# Antibody Fv swaps against kiwifruit lipid-transfer protein 2

The binder, an antibody Fv, covered a mostly helical surface of non-specific lipid-transfer protein 2 from Actinidia deliciosa. Hydrophobic side chains lay there among charged and polar ones, with a few loop residues completing the site. All structures and binding outcomes here were computed, and none was measured.

Target sequence: TVSCGQVDTALTPCLTYLTKGGTPSTQCCSGVRSLKSMTGTKVPDRQAACNCLKQAAARYQGIKDAAAALSQKCGVQLSVPISRSTDCSKIS

Starting design: VH: QVQLQQWGAGLLKPSETLSLTCAVYGGSLRGYLGSWIRQPPGKGLEWIGEIFYNGVTNYNPSLKSRVTMSVDTSKNQFSLKVSSVTAADTAVYFCARGTFVTRAMDVWGKGTTVTVSS VL: QSVLTQPPSASGTPGQRVSISCSGSSSNIGEGYVWWYQQLPGTAPKLLIFEDDERPSGVPDRFSGSKSGTSASLAISGLRSEDEADYYCAADDFDEMALVFGTGTKVTVL

Here is the predicted structure of the unmutated complex.
């Protein structure tokens, strides 16, 4: 299944965008595409990624708003939210 | 192999400012965060806070009013200041490097003993 | 400030299984991951368990983690003299947006 280390590698280039806003870098958007790819095939992978992304929400108060816009700004549709409120056991 | 080295003054008088620095060797601070954790003699661990490589900070709410952290990515260093120290700030202070998503602190410094005289 | 509650001590003879509880709340253990750190005397803490039950490379499989509800547990099977150390659980508190450590458990090998 997807590990939080893999999620970390994918989202690390997005740190400045997620904490300071603005425009996601090319490297950040490549990471978002990688995140979509690792979560696109199996329910357990999506649930595992969901738990990792939920953990990120504990780190910085503003991440929710920036994360909500991330898919649109990178032109990538993610099936797994970056949100504290998500019940990861219900992700299908 | 990533290693952390830390330094700073170990003996302070009450009301002084504690200042510690942590340097990353064998790797980079870019894409990571730096954390500070302290341990009073005979007591448990207390998280002081963290600084992201882009300068954003997150501090323990109980210490926030006295804590300042900084980062210099060109030197691979991050620093801690604790103002207005008292005897309650006597502890071993550790730095650690962690990841953004899960805060897994797998690399730690060896600790700096700080004593605040009475 | 939130803390995670651990028993102050635990003990066993070589070969026994020792379990250490870690009690938190719905805003920390109940919502996110638990880490465990081992601290040998006079040294810095070492990451022992991450993501509730995963072991970093080099940590023997006789160390295992589990979580249920707002509590977590570290088990040491096949207890050895080198396991004599302090053990701390840790979790993020999502309300305080802070990392919280457990109160610590001293494991003694008899």
């Amino acid at each position: 299944t997807v590990s939080c280390g893999q999620v970390d590698t994918a989202l690390t280039p997005c740190l400045t965008y997620l904490t300071k806003g603005g425009t996601p870098s090319t490297q950040c958007c490549s990471g978002v595409r990688s995140l979509k790819s690792m979560t696109g095939t199996k329910v357990p992978d999506r649930q595992a990624a969901c738990n990792c992304l939920k953990q990120a929400a504990a780190r910085y108060q503003g991440i929710k708003d920036a994360a909500a816009a991330l898919s649109q700004k990178c032109g990538v549709q993610l099936s797994v939210p970056i949100s504290r409120s998500t019940d990861c056991s219900k992700i299908s | 192999q990533v290693q952390l080295q830390q330094w700073g003054a170990g003996l302070l008088k009450p009301s002084e400012t504690l200042s510690l620095t942590c340097a990353v060797y064998g790797g980079s601070l870019r894409g990571y965060l730096g954390s500070w954790i302290r341990q009073p003699p005979g007591k448990g661990l207390e998280w002081i806070g963290e600084i992201f490589y882009n300068g954003v900070t997150n501090y323990n709410p109980s210490l926030k009013s006295r804590v300042t952290m900084s980062v210099d990515t060109s030197k691979n260093q991050f620093s801690l200041k604790v103002s207005s120290v008292t005897a309650a700030d006597t502890a071993v202070y550790f730095c650690a490097r962690g990841t953004f998503v899960t805060r897994a602190m797998d690399v730690w410094g060896k600790g700096t003993t700080v004593t605040v005289s009475s | 400030q939130s803390v995670l509650t651990q028993p102050p001590s635990a003990s066993g003879t070589p070969g026994q299984r020792v379990s250490i509880s870690c009690s938190g709340s719905s805003s920390n253990i109940g919502e996110g991951y638990v880490w465990w750190y081992q601290q040998l005397p006079g040294t810095a803490p070492k990451l022992l368990i991450f993501e509730d039950d995963e072991r970093p490379s080099g940590v023997p499989d006789r160390f295992s983690g589990s979580k249920s509800g707002t509590s977590a547990s570290l088990a040491i099977s096949g207890l050895r003299s080198e396991d004599e150390a302090d053990y701390y659980c840790a979790a993020d508190d999502f309300d305080e947006m802070a990392l919280v450590f457990g109160t610590g458990t001293k494991v003694t090998v008899l």

Binder residues are marked VH or VL, and unmarked residues belong to the target. Numbering runs sequentially along each chain, without an antibody scheme. Each trial was built on and compared with the parent, the best design up to that point.

Trial 1. The swaps were VH asparagine 58 to histidine and VL glutamate 31 to tryptophan. The asparagine had hydrogen-bonded to the Arg59 backbone, and the glutamate had formed a salt bridge with Arg84. From what the model said, the pair likely diminished binding, and it was dropped. VL Trp31 lay against Lys54, Ala58 and Arg84, but VH His58 only grazed Arg59 and Tyr60. The lost polar contacts may have outweighed the new packing.

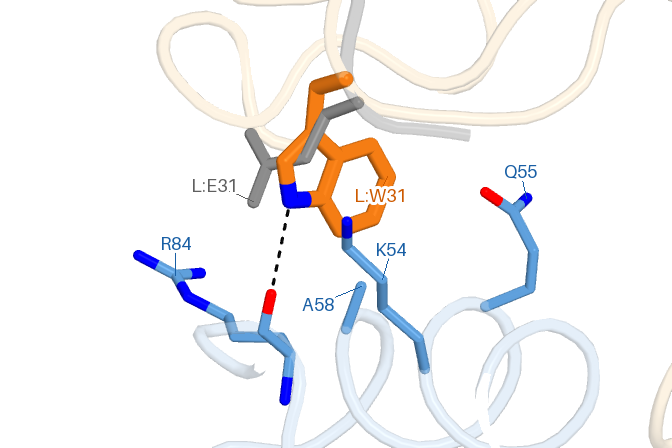
VL glutamate 31 (gray) to tryptophan (orange), with target Lys54, Gln55, Ala58 and Arg84 in blue. The close-ups each come from a single predicted structure, whose polar contacts are dashed; the description keeps to bonds found in a majority of the models.

Trial 2. This trial changed VH glycine 31 to asparagine, VH leucine 33 to glutamine and VL glutamate 51 to methionine. The old residues had respectively grazed Thr12, brushed Arg59 and rested against Cys4. The model suggested that affinity was far lower than before, so the parent stayed. VH Asn31 met Thr9, VH Gln33 found no lasting partner, and VL Met51 lay against Asn51 and Gln55. The binder shifted and lost the salt bridge from VH Glu50 to Arg59, a possible cause that could not be traced to one swap.

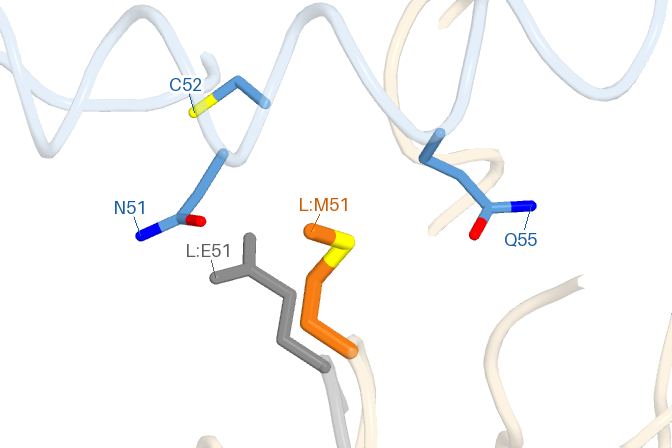
VL glutamate 51 to methionine near Asn51, Cys52 and Gln55, with the old binder overlaid on the new pose.

Trial 3. The swaps, both in CDR-H3, were VH glycine 98 to serine and VH threonine 99 to lysine. Only the threonine had held steady contacts, hydrogen-bonding to Asp8 and, through the backbone, Arg59. Upon these swaps, the modelled complex formed slightly more readily, and this design became the parent. VH Ser98 hydrogen-bonded to Arg59, while VH Lys99 kept the backbone bond and leaned on Asp8. The added bond or the positive charge beside an acidic residue may have helped.

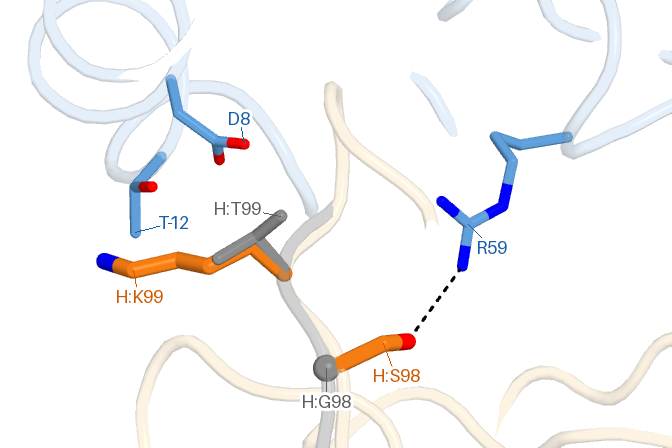
VH threonine 99 to lysine and VH glycine 98 to serine, with Asp8, Thr12 and Arg59.

Trial 4. This trial combined VH asparagine 54 to phenylalanine, VL tyrosine 33 to phenylalanine and VL methionine 97 to tyrosine. The asparagine had hydrogen-bonded with Thr19 and Lys20. The tyrosine had touched Cys4, Asn51 and Gln55, and the methionine Ala58, Tyr60 and Gln61. Incorporating the swaps was predicted to boost affinity, and all three were carried forward. VH Phe54 spread across Leu15, Thr16, Thr19 and Lys20, while both VL positions kept their partners. Burying more nonpolar surface was a plausible reason.

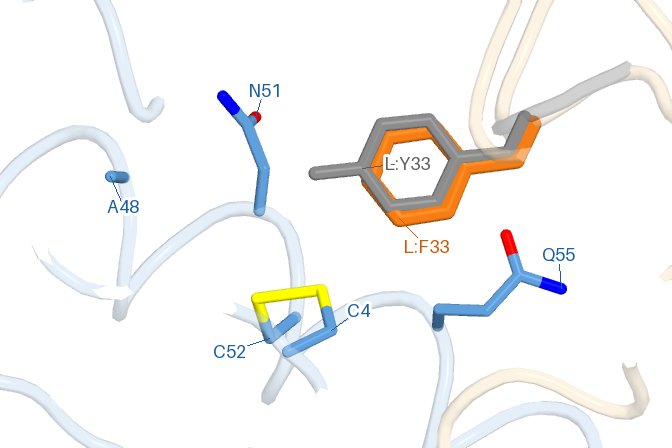
VL tyrosine 33 to phenylalanine, with Cys4, Asn51, Cys52 and Gln55.

Trial 5. The swaps were VH lysine 99 to glycine, VH threonine 102 to arginine and VL glycine 32 to serine. The lysine had contacted Asp8 and Arg59, the threonine Cys4 and Asp8, and the glycine, faintly, Gln55. From what the model said, the set likely had no effect on binding, and it was not kept. VH Arg102 additionally reached Gly5, VH Gly99 only skimmed Asp8, and VL Ser32 remained marginal. A gain and a loss may have cancelled.

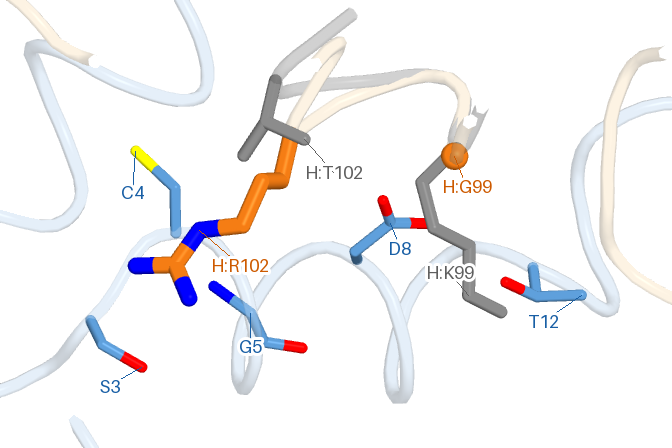
VH threonine 102 to arginine and VH lysine 99 to glycine, with Cys4, Gly5, Asp8 and Thr12.

Trial 6. The single swap was VH threonine 102 to lysine. The threonine had touched Cys4 and made a backbone hydrogen bond to Asp8. The model suggested that the swap left affinity slightly higher than before, and it joined the parent. VH Lys102 kept both contacts and extended to Gly5. Its greater reach, or its charge near Asp8, probably suited this end of the helix.

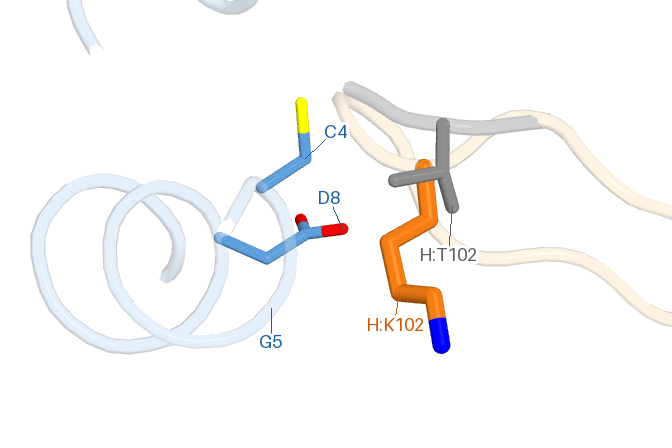
VH threonine 102 to lysine, with Cys4, Gly5 and Asp8.

Trial 7. This trial changed VH methionine 105 to leucine and VL aspartate 52 to asparagine, neither of which had consistently touched the target. Upon these swaps, the modelled complex formed about as readily, and the parent stood. The new residues were also out of steady contact, which probably explained the result.

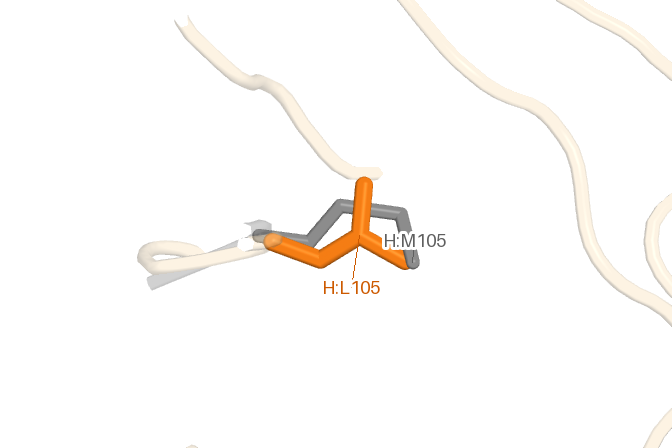
VH methionine 105 to leucine, with no target residue near enough to draw.

Trial 8. The swap was VL phenylalanine 94 to tryptophan. The old ring had rested on Lys54, Gln55, Ala58 and Arg84. Incorporating tryptophan was not expected to alter affinity, and phenylalanine stayed. VL Trp94 covered the same residues and preserved a backbone bond to Arg84, so the smaller ring apparently sufficed.

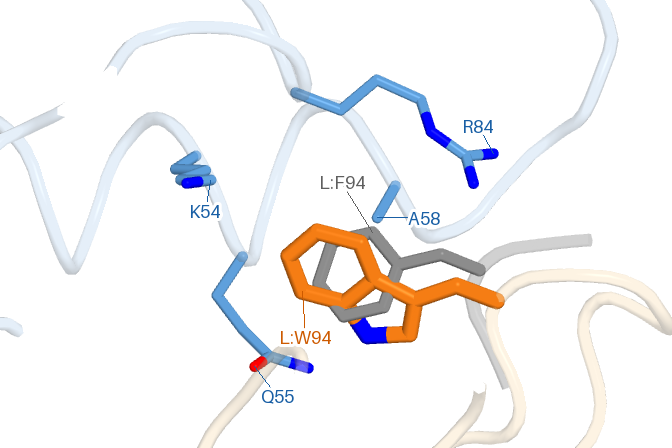
VL phenylalanine 94 to tryptophan, with Lys54, Gln55, Ala58 and Arg84.

Trial 9. This trial returned VL phenylalanine 33 to tyrosine. The phenylalanine had contacted Cys4, Asn51 and Gln55. From what the model said, the reversal likely had no effect on binding, and the parent was retained. VL Tyr33 held on to Gln55 alone. The hydroxyl seemed unimportant, suggesting that the gain in trial 4 came from VH Phe54, VL Tyr97 or both.

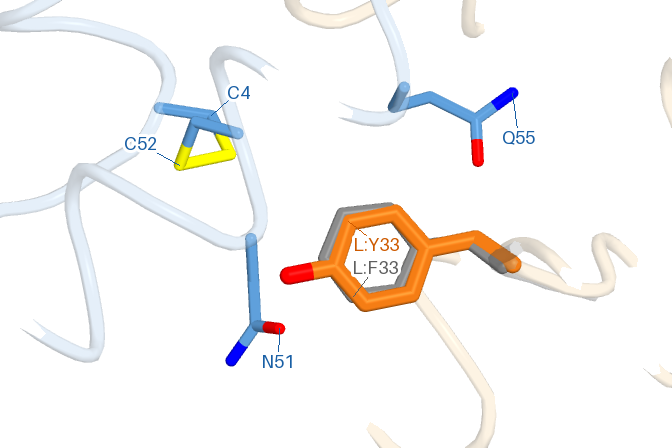
VL phenylalanine 33 to tyrosine, with Cys4, Asn51, Cys52 and Gln55.

Trial 10. The swaps were VH glutamate 50 to glutamine and VH arginine 103 to aspartate. Both old residues had met Arg59, the glutamate through a salt bridge and the arginine through packing despite their like charges. The model suggested that the pair left affinity lower than before, and it was discarded. VH Gln50 hydrogen-bonded to Arg59, while VH Asp103 had no stable contact. Losing the ion pair, the arginine's packing or both was the likely cost.

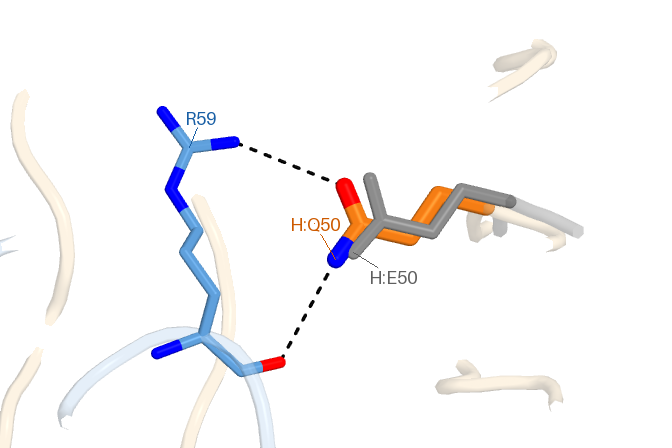
VH glutamate 50 to glutamine, beside Arg59.

Trial 11. This trial changed VH phenylalanine 100 to tryptophan and VL aspartate 92 to leucine. The phenylalanine had sat among Leu15, Ala56, Arg59 and Ile63, and the aspartate had hydrogen-bonded to Gln55. Upon these swaps, the modelled complex formed far less readily, and neither was kept. VH Trp100 reached further to Leu11, Leu18 and Tyr60, and VL Leu92 touched Gln55 and Arg59 without the hydrogen bond. That missing bond, or a bulky ring disturbing CDR-H2 packing, may have mattered, but the contacts did not explain so large a drop.

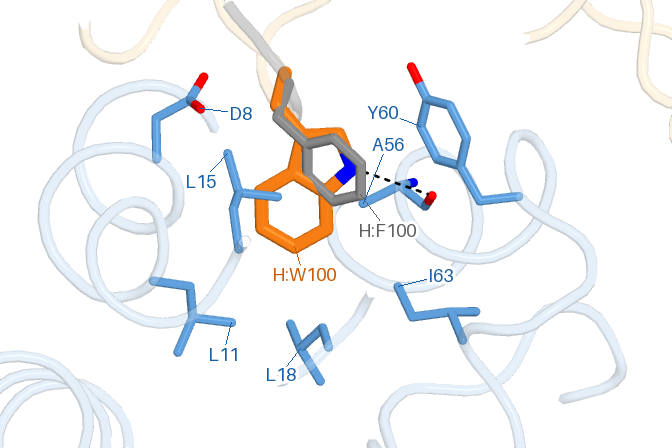
VH phenylalanine 100 to tryptophan, with Leu11, Leu15, Leu18, Ala56, Tyr60 and Ile63.

Trial 12. The swap was VL aspartate 95 to glutamine. The aspartate had formed a salt bridge with Arg84. Incorporating glutamine was predicted to reduce affinity slightly, so the parent stayed. VL Gln95 hardly reached Arg84, and weaker charge attraction may have contributed, as may the loss of VH Lys102's packing against Cys4 and Gly5.

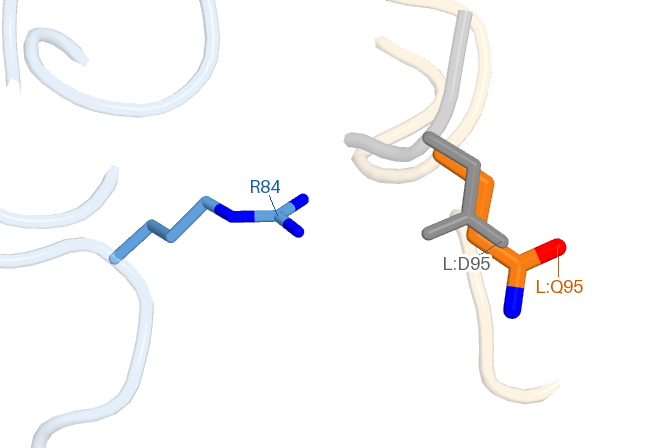
VL aspartate 95 to glutamine, beside Arg84.

Trial 13. This trial combined VH valine 101 to isoleucine, VH lysine 102 to arginine and VL phenylalanine 33 to tyrosine. The valine had touched Cys4, Val7, Asp8 and Cys52, the lysine Cys4, Gly5 and Asp8, and the phenylalanine Cys4, Asn51 and Gln55. From what the model said, the set likely diminished binding slightly, and it was dropped. VH Ile101 traded Val7 for Ala56, VH Arg102 lost Gly5, and VL Tyr33 kept the same partners. Since tyrosine alone had been neutral, one or both VH swaps probably fitted less well.

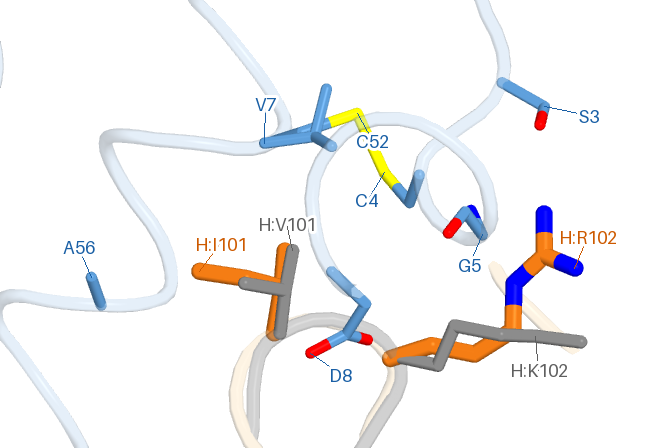
VH valine 101 to isoleucine and VH lysine 102 to arginine, with Cys4, Gly5, Val7, Asp8, Cys52 and Ala56.

Trial 14. The swap was VL glutamate 31 to arginine. The glutamate had lain against Arg84 in a salt bridge. The model suggested that the charge reversal left affinity about where it was, and the parent stood. VL Arg31 hydrogen-bonded to the Arg84 backbone despite the like charges, and VL Asp95 lost its own bridge. The new bond may have compensated, or these bridges may have been worth little.

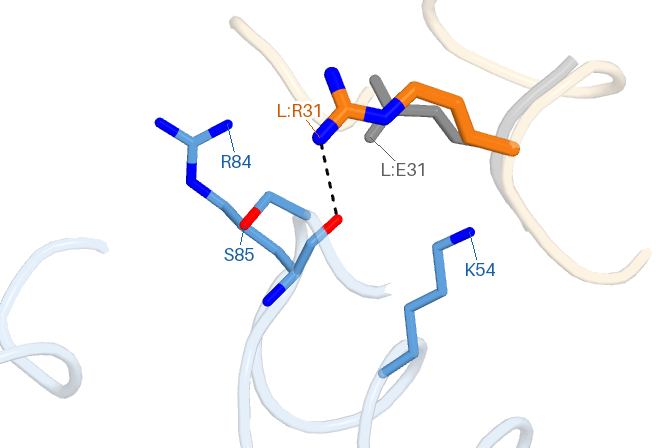
VL glutamate 31 to arginine, with Lys54, Arg84 and Ser85.

The best design came from trial 6 and differed from the start by VH Phe54, VH Ser98, VH Lys99, VH Lys102, VL Phe33 and VL Tyr97. It was predicted to bind far better than the starting design, and its interface was modelled with confidence.

Final design: VH: QVQLQQWGAGLLKPSETLSLTCAVYGGSLRGYLGSWIRQPPGKGLEWIGEIFYFGVTNYNPSLKSRVTMSVDTSKNQFSLKVSSVTAADTAVYFCARSKFVKRAMDVWGKGTTVTVSS VL: QSVLTQPPSASGTPGQRVSISCSGSSSNIGEGFVWWYQQLPGTAPKLLIFEDDERPSGVPDRFSGSKSGTSASLAISGLRSEDEADYYCAADDFDEYALVFGTGTKVTVL

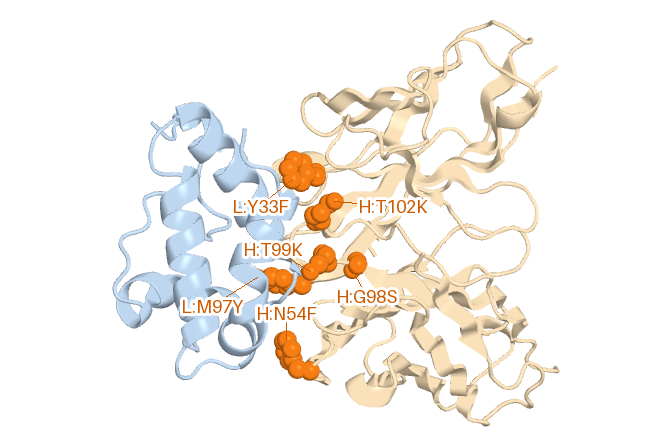
The final complex, with the target pale blue, the binder pale orange and side chains that differ from the start as orange spheres.

The predictions favored a CDR-H3 with moderately sized hydrophobic residues at its center: VH Phe100 against Leu15 and Ile63, and VH Val101 against Val7 and Cys52. They favored flanking lysines near Asp8, most clearly at VH position 102, since VH Lys99 arrived together with VH Ser98. Aromatic rings at VH position 54, over Leu15 and Thr16, and VL position 97, beside Tyr60, were favored jointly. Either tested ring served at VL positions 33 and 94.

Among polar contacts, the predictions favored keeping acidic VH Glu50 and the amide of VH Asn58 on Arg59, and VL Asp92 on Gln55. Charge near Arg84 mattered less, with a slight preference for VL Asp95. The changes to avoid, each tested only alongside others, were replacing those partners of Arg59 and Gln55, enlarging VH Phe100 or VH Val101, making VH Arg103 acidic, and the pose-shifting set at VH positions 31 and 33 and VL position 51.